The target was small ribosomal subunit protein bS6 from Actinomycetota.

Target sequence: MMIGYEILLMLDPELPDDRQEEIVARVREGIEGSGGSWGAHDVWGRRRLAYEIDHKAEGVYHLLTFDAEPEALAEVSRVLKITDGVMRHLAVKRTEATGPARPLETRVEHRQDSEDQATPVG

Starting nanobody (numbered sequentially along the chain): EVQLQASGGGLVQAGGSLRLSCAASRSNLIIVRWGWYRQAPGKQRELVASITLSGATTYPDSVKGRFAISRDNAENTVYLQMNSLKPEDTAVYYCNTLTPDGRTFWGQGTQVTVSS

Computed backbone of the complex, before any changes:
């Protein structure tokens, strides 16, 4: 089932533009490779956050919109968590809710000292 | 911390209209999603409208076609236009926000009373 999503992606302001475009292209490839449809990419530029956050980070913000299955979003989110230069991302649903409820689940991911997984296969 | 100030409630006759507004305390703040909720006495709080950063909106069937949410990003303000009001719309209306770090903040609410 395809659901409309948007991701607010916060990238390290020190990243060159080429690297920012590569990160976004990887998200698009993950969405399209899983049968989803790419929507739009808005670059909001460098912003300083005005609310209390860890380290008072500055970042370059990108707004990405697309339709995808929830599993594709989960994979994209996983890749973003381990991608150098991605400081955080937040995904929200764009599609209309079908029932009364609080806002749908959102996820904020910080790329700091990400944990390594032990090599599996046993 | 984000503080939200909701206003615009009041008493109105059935069939009338009201416009609610909710302003965030900081003007230089990205708000990923605004929501309007309502809670009538003895009932659970329910979503009545939401709007995302890209402008996508959501309404439950009970208000679809009668309520319209909009946002002014420059003023960090959200509005709820309520038309064709019914006594069943009587409730305290609350606004909330979702900020980029995943936190949710709630306003104190504004009373809307629709008389028949």
């Amino acid at each position: 089932m395809m659901i409309g999503y948007e991701i607010l992606l916060m990238l390290d302001p020190e990243l060159p533009d080429d690297r920012q475009e590569e990160i976004v292209a990887r998200v698009r490839e993950g969405i399209e490779g899983s049968g989803g449809s790419w929507g739009a990419h808005d670059v909001w530029g460098r912003r300083r956050l005005a609310y209390e956050i860890d380290h008072k980070a500055e970042g370059v913000y990108h707004l990405l919109t697309f339709d995808a299955e929830p599993e594709a979003l989960a994979e994209v989110s996983r890749v973003l968590k381990i991608t150098d230069g991605v400081m955080r991302h937040l995904a929200v649903k764009r599609t209309e809710a079908t029932g009364p409820a609080r806002p749908l689940e959102t996820r904020v991911e910080h790329r700091q000292d990400s944990e390594d997984q032990a090599t599996p296969v046993g | 911390e984000v503080q939200l100030q909701a206003s615009g409630g009041g008493l109105v006759q059935a069939g009338g209209s009201l416009r609610l507004s909710c302003a965030a305390s900081r003007s230089n703040l990205i708000i990923v999603r605004w929501g309007w909720y309502r809670q009538a006495p003895g009932k659970q709080r329910e979503l009545v409208a939401s709007i995302t950063l890209s402008g996508a909106t959501t309404y439950p069937d009970s208000v679809k076609g009668r309520f319209a949410i909009s946002r002014d990003n420059a003023e960090n303000t959200v509005y709820l236009q309520m038309n064709s009001l019914k006594p069943e719309d009587t409730a305290v209306y609350y606004c909330n926000t979702l900020t980029p770090d995943g936190r949710t903040f709630w306003g104190q609410g504004t009373q809307v009373t629709v008389s028949s």

Every structure and outcome here is a computational prediction, and none was measured in a lab.

## Trial 1

Histidine in place of the binder's Arg33 was checked in silico and looked like a large downgrade. This CDR1 arginine had rested against the target's Val92 and hydrogen-bonded to the backbone of Lys93. The variant could not be docked reliably, perhaps because histidine lacks that reach. The starting design remained the baseline.

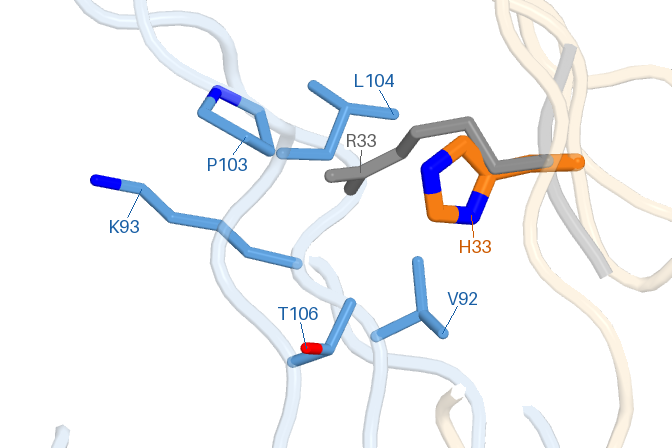
Histidine in place of Arg33 near the target's Val92 and Lys93, with the old side chain gray, the new one orange and target residues blue. Throughout, dashed lines are the polar contacts of just the one model drawn; only those that persist from model to model count as bonds in the text.

## Trial 2

Next to the baseline, the variant with leucine in place of Thr58 was predicted to bind about equally well. In CDR2, threonine had touched the target's Glu96, whereas leucine found no lasting partner. The binder moved and its Arg33 lost the bond to Lys93, so neither contact seemed essential. The mutation was not kept.

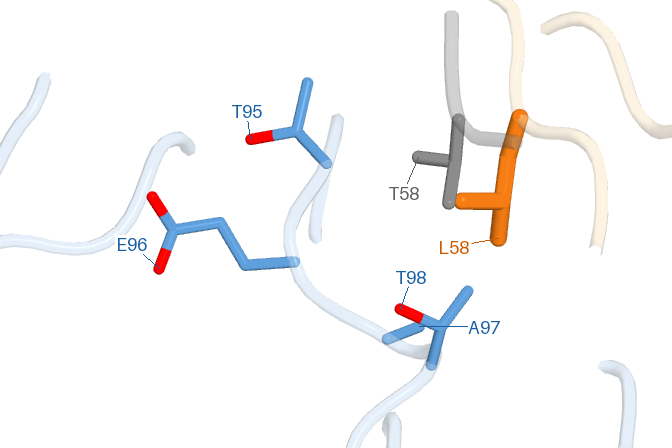
Leucine in place of Thr58, with the target's Thr95, Glu96 and Ala97.

## Trial 3

Carrying histidine in place of Arg26 and lysine in place of Ala56, the binder was predicted to bind worse than the baseline. Arg26 in CDR1 had bonded to the target's Ala50 backbone and leaned on Tyr51, while Ala56 in CDR2 lay against the target's Arg94. Lysine there might meet charge repulsion, but the variant's placement was uncertain and either mutation could have been responsible. Both were dropped.

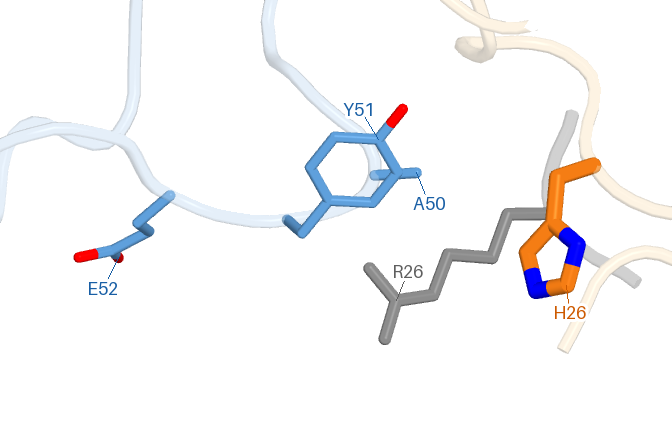
Histidine in place of Arg26, with the target's Ala50, Tyr51 and Glu52.

## Trial 4

The variant with leucine in place of both Gly55 and Thr58 was modelled to engage the target more strongly than the baseline did. Leu58 lay against the target's Glu96, as threonine had, and position 55 made no consistent contact before or after. The binder resettled, losing the Arg26 contact with the target's Tyr51 and the Arg33 bond to Lys93.

The contacts did not explain the gain. Since Leu58 alone had been neutral, Leu55 or the pairing probably mattered, perhaps by reshaping CDR2. This variant became the baseline.

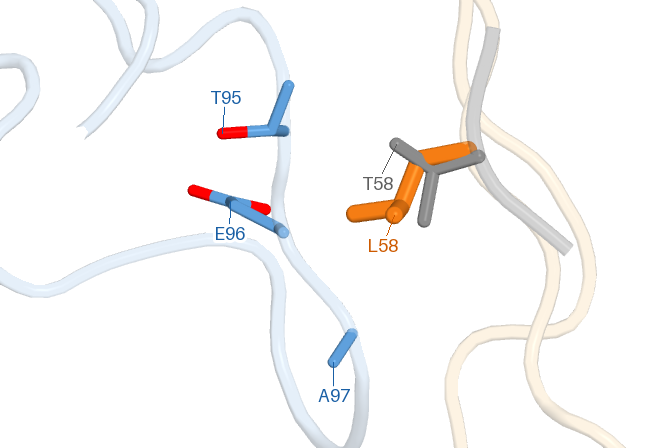
Leucine in place of Thr58, with the target's Thr95, Glu96 and Ala97.

## Trial 5

Lysine in place of Leu98 with valine in place of Thr99 looked like a large downgrade in silico. In CDR3, Lys98 still met the target's Leu90, and Val99 lay on Tyr51 where threonine had only grazed Leu90. The binder's Asp101 also reached the target's Arg88 in an altered orientation. Putting a charge against hydrophobic Leu90 may have outweighed these additions, though lysine was not tested alone. The baseline stood.

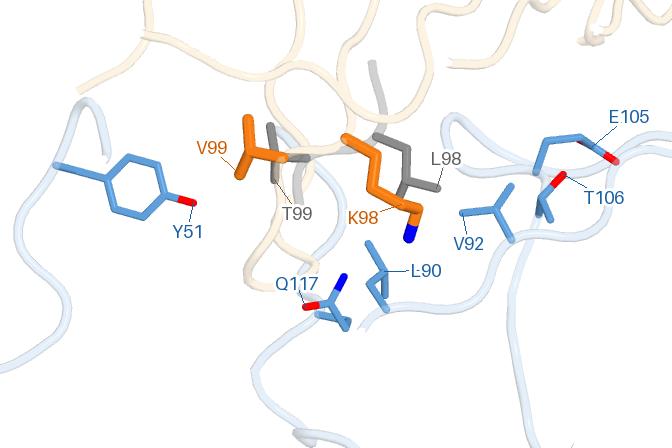
Lysine in place of Leu98 and valine in place of Thr99, with the target's Tyr51, Leu90 and Val92.

## Trial 6

Next to the baseline, the variant with glutamate in place of Ile30 and proline in place of Leu53 was predicted to bind far worse. Ile30 had rested on the target's Tyr61. Leu53 had covered the target's Trp44 and Leu63 while its backbone bonded to Glu6. No dependable complex emerged, and either mutation was a plausible cause: glutamate brings charge to an aromatic contact, and proline has no backbone NH to donate. Neither was kept.

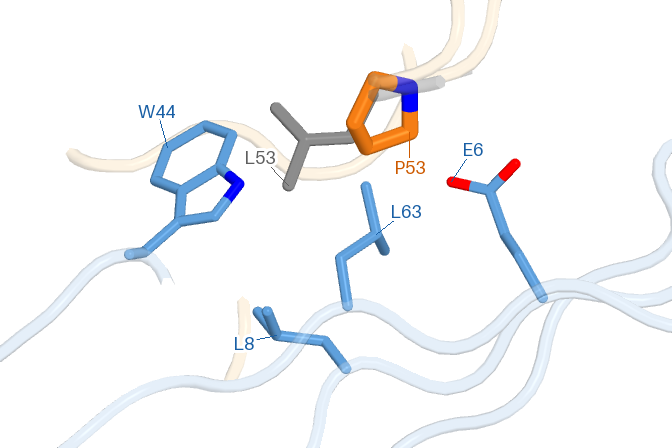
Proline in place of Leu53, with the variant laid onto the earlier design's pose beside the target's Glu6, Leu8, Trp44 and Leu63.

## Trial 7

Carrying isoleucine in place of Leu53 and glycine in place of Leu58, the binder was expected to bind worse than the baseline. Ile53 kept leucine's contacts with the target's Glu6, Trp44 and Leu63 and added Leu8, while Gly58 only brushed Glu96. This trial could not separate the lost side chain at 58 from the changed shape at 53. The baseline stayed.

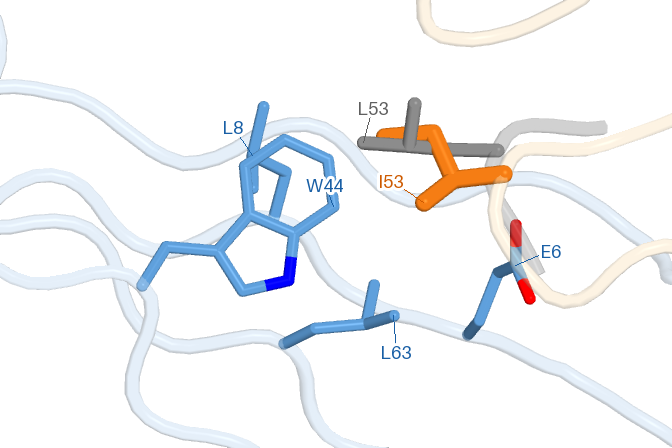
Isoleucine in place of Leu53, with the target's Glu6, Leu8, Trp44 and Leu63.

## Trial 8

The variant with leucine in place of Ala56 and alanine in place of Pro100 was predicted to engage the target far less strongly than the baseline did. Ala56 had sat against the target's Arg94 and Pro100 against its Leu8, but the variant had no trustworthy placement. Leucine may have crowded Arg94, or losing proline may have loosened CDR3. Both mutations were discarded.

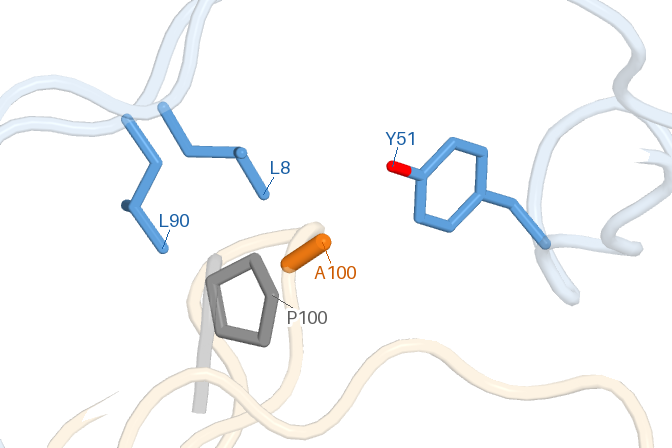
Alanine in place of Pro100, with the target's Leu8, Tyr51 and Leu90.

## Trial 9

Glycine in place of Leu58, checked by itself in silico, looked like a wash. The binder moved and contact with the target's Glu96 faded, at no evident cost. This suggested that the loss in trial 7 came from Ile53, alone or in combination, perhaps because branching next to the backbone fitted less well. Leu58 was retained.

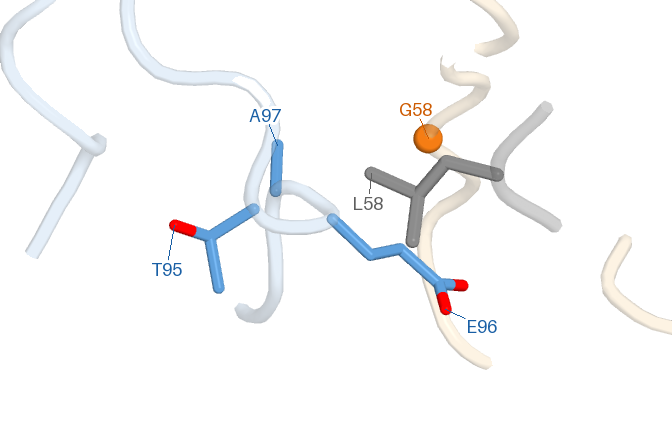
Glycine in place of Leu58, with the target's Thr95, Glu96 and Ala97.

## Trial 10

Next to the baseline, the variant with valine in place of both Leu58 and Leu98 was predicted to bind worse. Val58 touched the target's Glu96 and Ala97, while Val98 left Leu90 for Ala101. As the binder moved, its Arg33 regained the bond to Lys93 and its framework Tyr37 bonded to the target's Gly99 backbone. Position 58 had tolerated substitution, so losing the hydrophobic contact with Leu90 seemed the likelier cost. Neither mutation was kept.

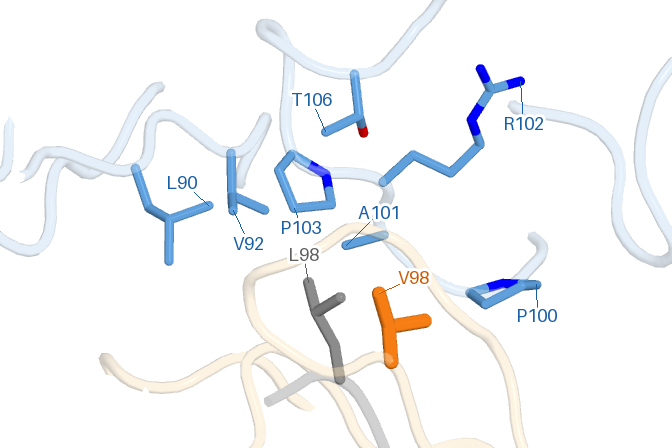
Valine in place of Leu98, with the target's Leu90, Val92 and Ala101.

## Trial 11

Carrying leucine in place of Val32 and arginine in place of Asp101, the binder was modelled to bind far worse than the baseline. Leu32 still touched the target's Leu90 and Val92. Arg101 traded aspartate's contacts with the target's Tyr51 and Ile53 for salt bridges to Glu52 and Glu115.

In the rearranged complex, the binder's Ile30 moved from Tyr61 to Leu49, Pro100 replaced Leu98 against Leu90, and Ser54 lost its bond to Arg94. The salt bridges apparently could not offset this disruption, whichever mutation caused it. The baseline was unchanged.

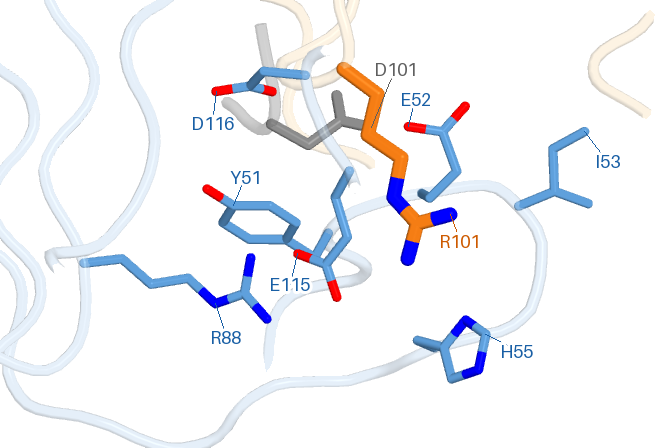
Arginine in place of Asp101, with the target's Tyr51, Glu52, Ile53 and Glu115.

## Trial 12

The variant with glycine in place of Ala56 was predicted to engage the target more strongly than the baseline did. Alanine had pressed on the target's Arg94, whereas glycine only skimmed Arg94 and Thr95. Its neighbors gained instead: the backbone of Ser54 bonded to Arg94, Thr57 formed a backbone-to-backbone bond with the same residue, and Leu58 reached Lys93. Removing the methyl group probably gave CDR2 the room or flexibility to settle along this target strand. Gly56 joined the baseline.

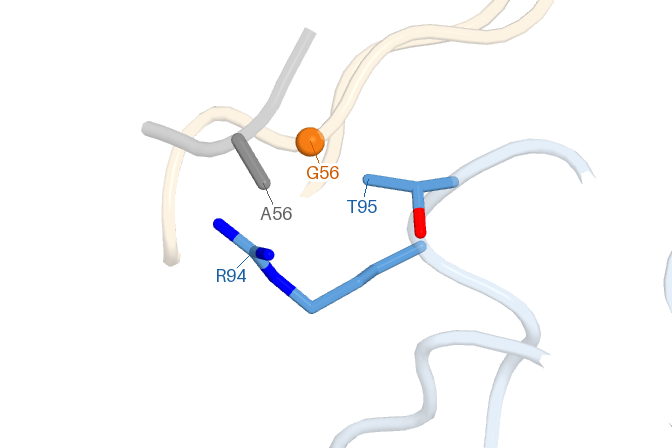
Glycine in place of Ala56, with the target's Arg94 and Thr95.

## Trial 13

Leucine in place of Asn28 with aspartate in place of Pro100 looked like an upgrade in silico. In CDR1, asparagine had scarcely reached the target's Arg48, but leucine lay against the nonpolar Leu49 and Ala50. Asp100 exchanged proline's packing against the target's Leu8 and Tyr61 for a hydrogen bond to Tyr61. The binder's Val32 meanwhile left Val92 and took up contact with Leu8. Either mutation could have supplied the gain, and both entered the baseline.

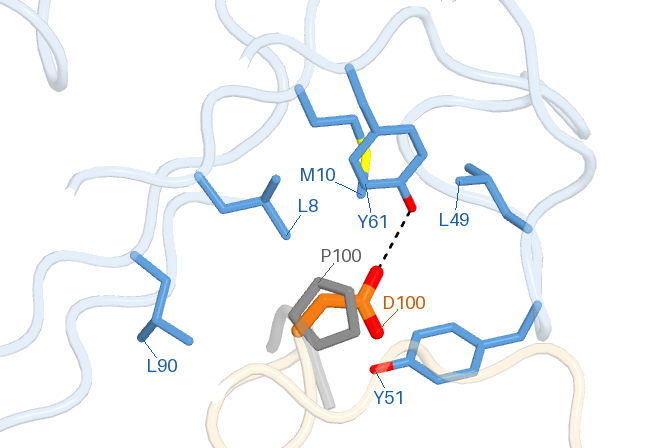
Aspartate in place of Pro100, with the target's Leu8, Tyr51 and Tyr61.

## Trial 14

Next to the baseline, the variant with serine in place of Gly56 and histidine in place of Leu58 was predicted to bind worse. Ser56 pressed on the target's Arg94, and His58 only grazed Thr95 and Glu96, where leucine had spanned Lys93 to Glu96. The binder's Ser54 lost both bonds to Arg94, and its Thr52 left Val92. A side chain at 56 may have pushed the loop away, though histidine could share the blame. Both were dropped.

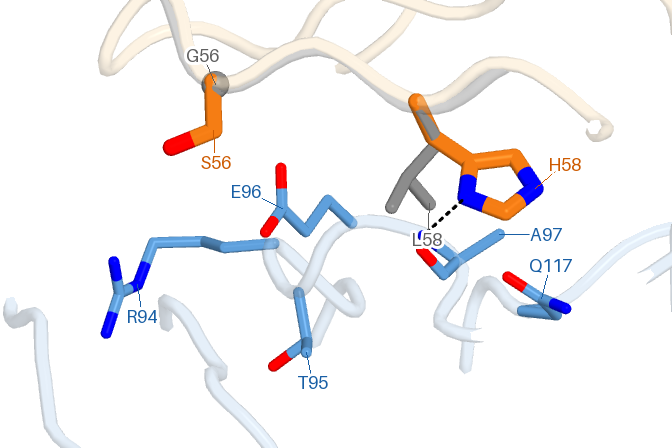
Serine in place of Gly56 and histidine in place of Leu58, with the old binder laid onto the new pose beside the target's Arg94, Thr95 and Glu96.

## Trial 15

Carrying glutamate in place of Asp100, the binder was expected to bind much like the baseline. The longer side chain kept the hydrogen bond to the target's Tyr61, leaned on that residue and formed a salt bridge with Arg88. The costs of desolvating the charges and ordering a more flexible side chain may have cancelled the benefit. Asp100 stayed.

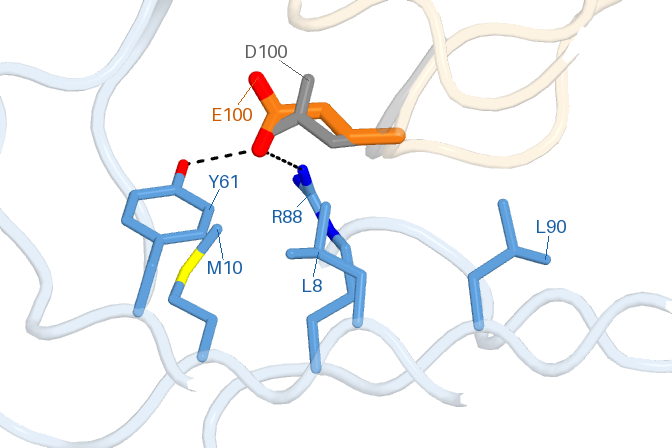
Glutamate in place of Asp100, with the target's Tyr61 and Arg88.

## Trial 16

The variant with tyrosine in place of Leu53 and lysine in place of Leu58 was modelled to engage the target less strongly than the baseline did. Tyr53 kept the backbone bond to the target's Glu6 and contact with Trp44, but lost Leu8 and Leu63, suggesting that the ring fitted this hydrophobic patch poorly. Lys58 touched only Glu96, without forming a salt bridge. Either loss could have counted, and neither mutation was kept.

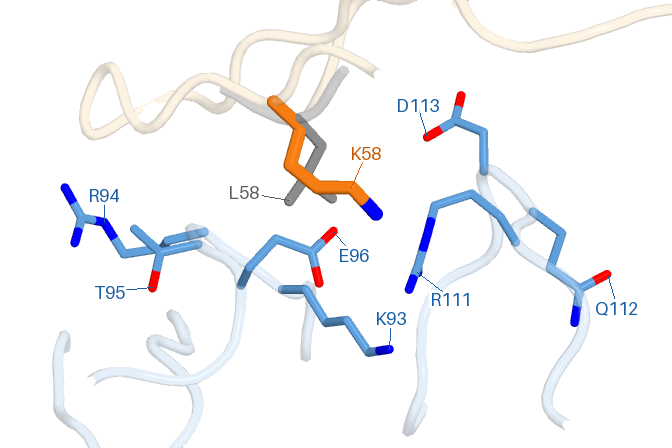
Lysine in place of Leu58, with the target's Lys93, Arg94, Thr95 and Glu96.

## Trial 17

Alanine in place of Gly56 with threonine in place of Leu58 looked like a downgrade in silico. These starting residues restored their old contacts, Ala56 with the target's Arg94 and Thr58 with Glu96 alone. The binder's Ser54 lost its backbone bond to Arg94, Thr52 left Val92, and Val32 left Leu8. This fitted the idea that CDR2 sat closer with glycine at 56, although threonine may also have contributed. The baseline stood.

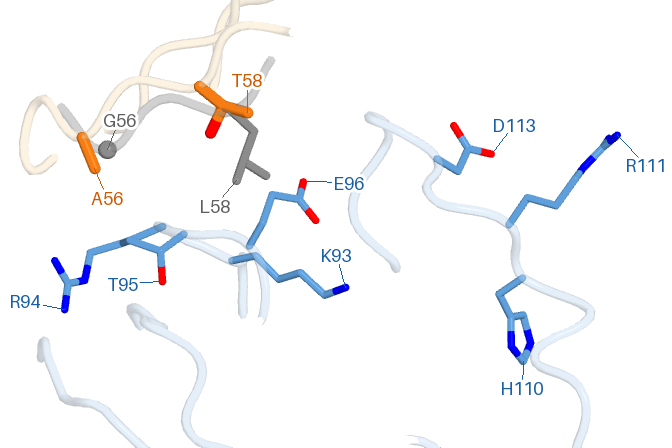
Alanine in place of Gly56 and threonine in place of Leu58, with the target's Lys93, Arg94, Thr95 and Glu96.

## The final design and what the target favored

The best design came from trial 13. It carried leucine in place of Asn28, Gly55 and Thr58, glycine in place of Ala56, and aspartate in place of Pro100. Its interface was modelled with confidence, and it was predicted to bind far better than the starting nanobody.

Final sequence: EVQLQASGGGLVQAGGSLRLSCAASRSLLIIVRWGWYRQAPGKQRELVASITLSLGTLYPDSVKGRFAISRDNAENTVYLQMNSLKPEDTAVYYCNTLTDDGRTFWGQGTQVTVSS

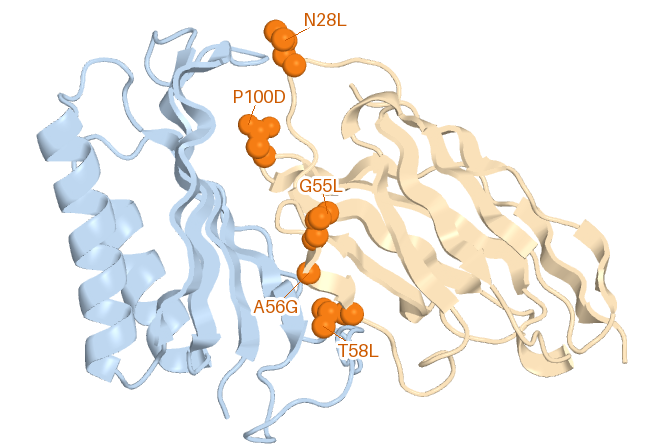
The final complex, with the target pale blue, the binder pale orange and side chains that differ from the start as orange spheres.

The predictions favored a CDR2 lying close along the target's strands. The binder's Thr52, Leu53 and Ser54 hydrogen-bonded to the target's Glu6, and its Ser54 and Thr57 bonded to Arg94. Glycine at 56, the only mutation that helped by itself, appeared to allow this fit. Leucine at 58 then lay along the target's Lys93 to Glu96, while leucine at 55 accompanied a gain without evident contact.

Around this, they favored medium-sized aliphatic side chains on the binder: Leu53 against the target's Leu8, Trp44 and Leu63, Ile30 against Trp44 and Tyr61, Val32 and Leu98 against Leu90, and Leu28 and Leu29 against the loop at Ala50. Either acidic residue at binder position 100 served to bond with the target's Tyr61, and Asp101 bonded to Tyr51. The binder's Arg33, which ended in a salt bridge with the target's Asp116, was best left in place.

The predictions argued against histidine at binder position 33 and any side chain at 56. More tentatively, since these came in pairs, they disfavored replacing Leu53 or Leu98 and putting charge on the hydrophobic contacts. Extra salt bridges brought no predicted gain, and close backbone fit and nonpolar packing appeared to matter more.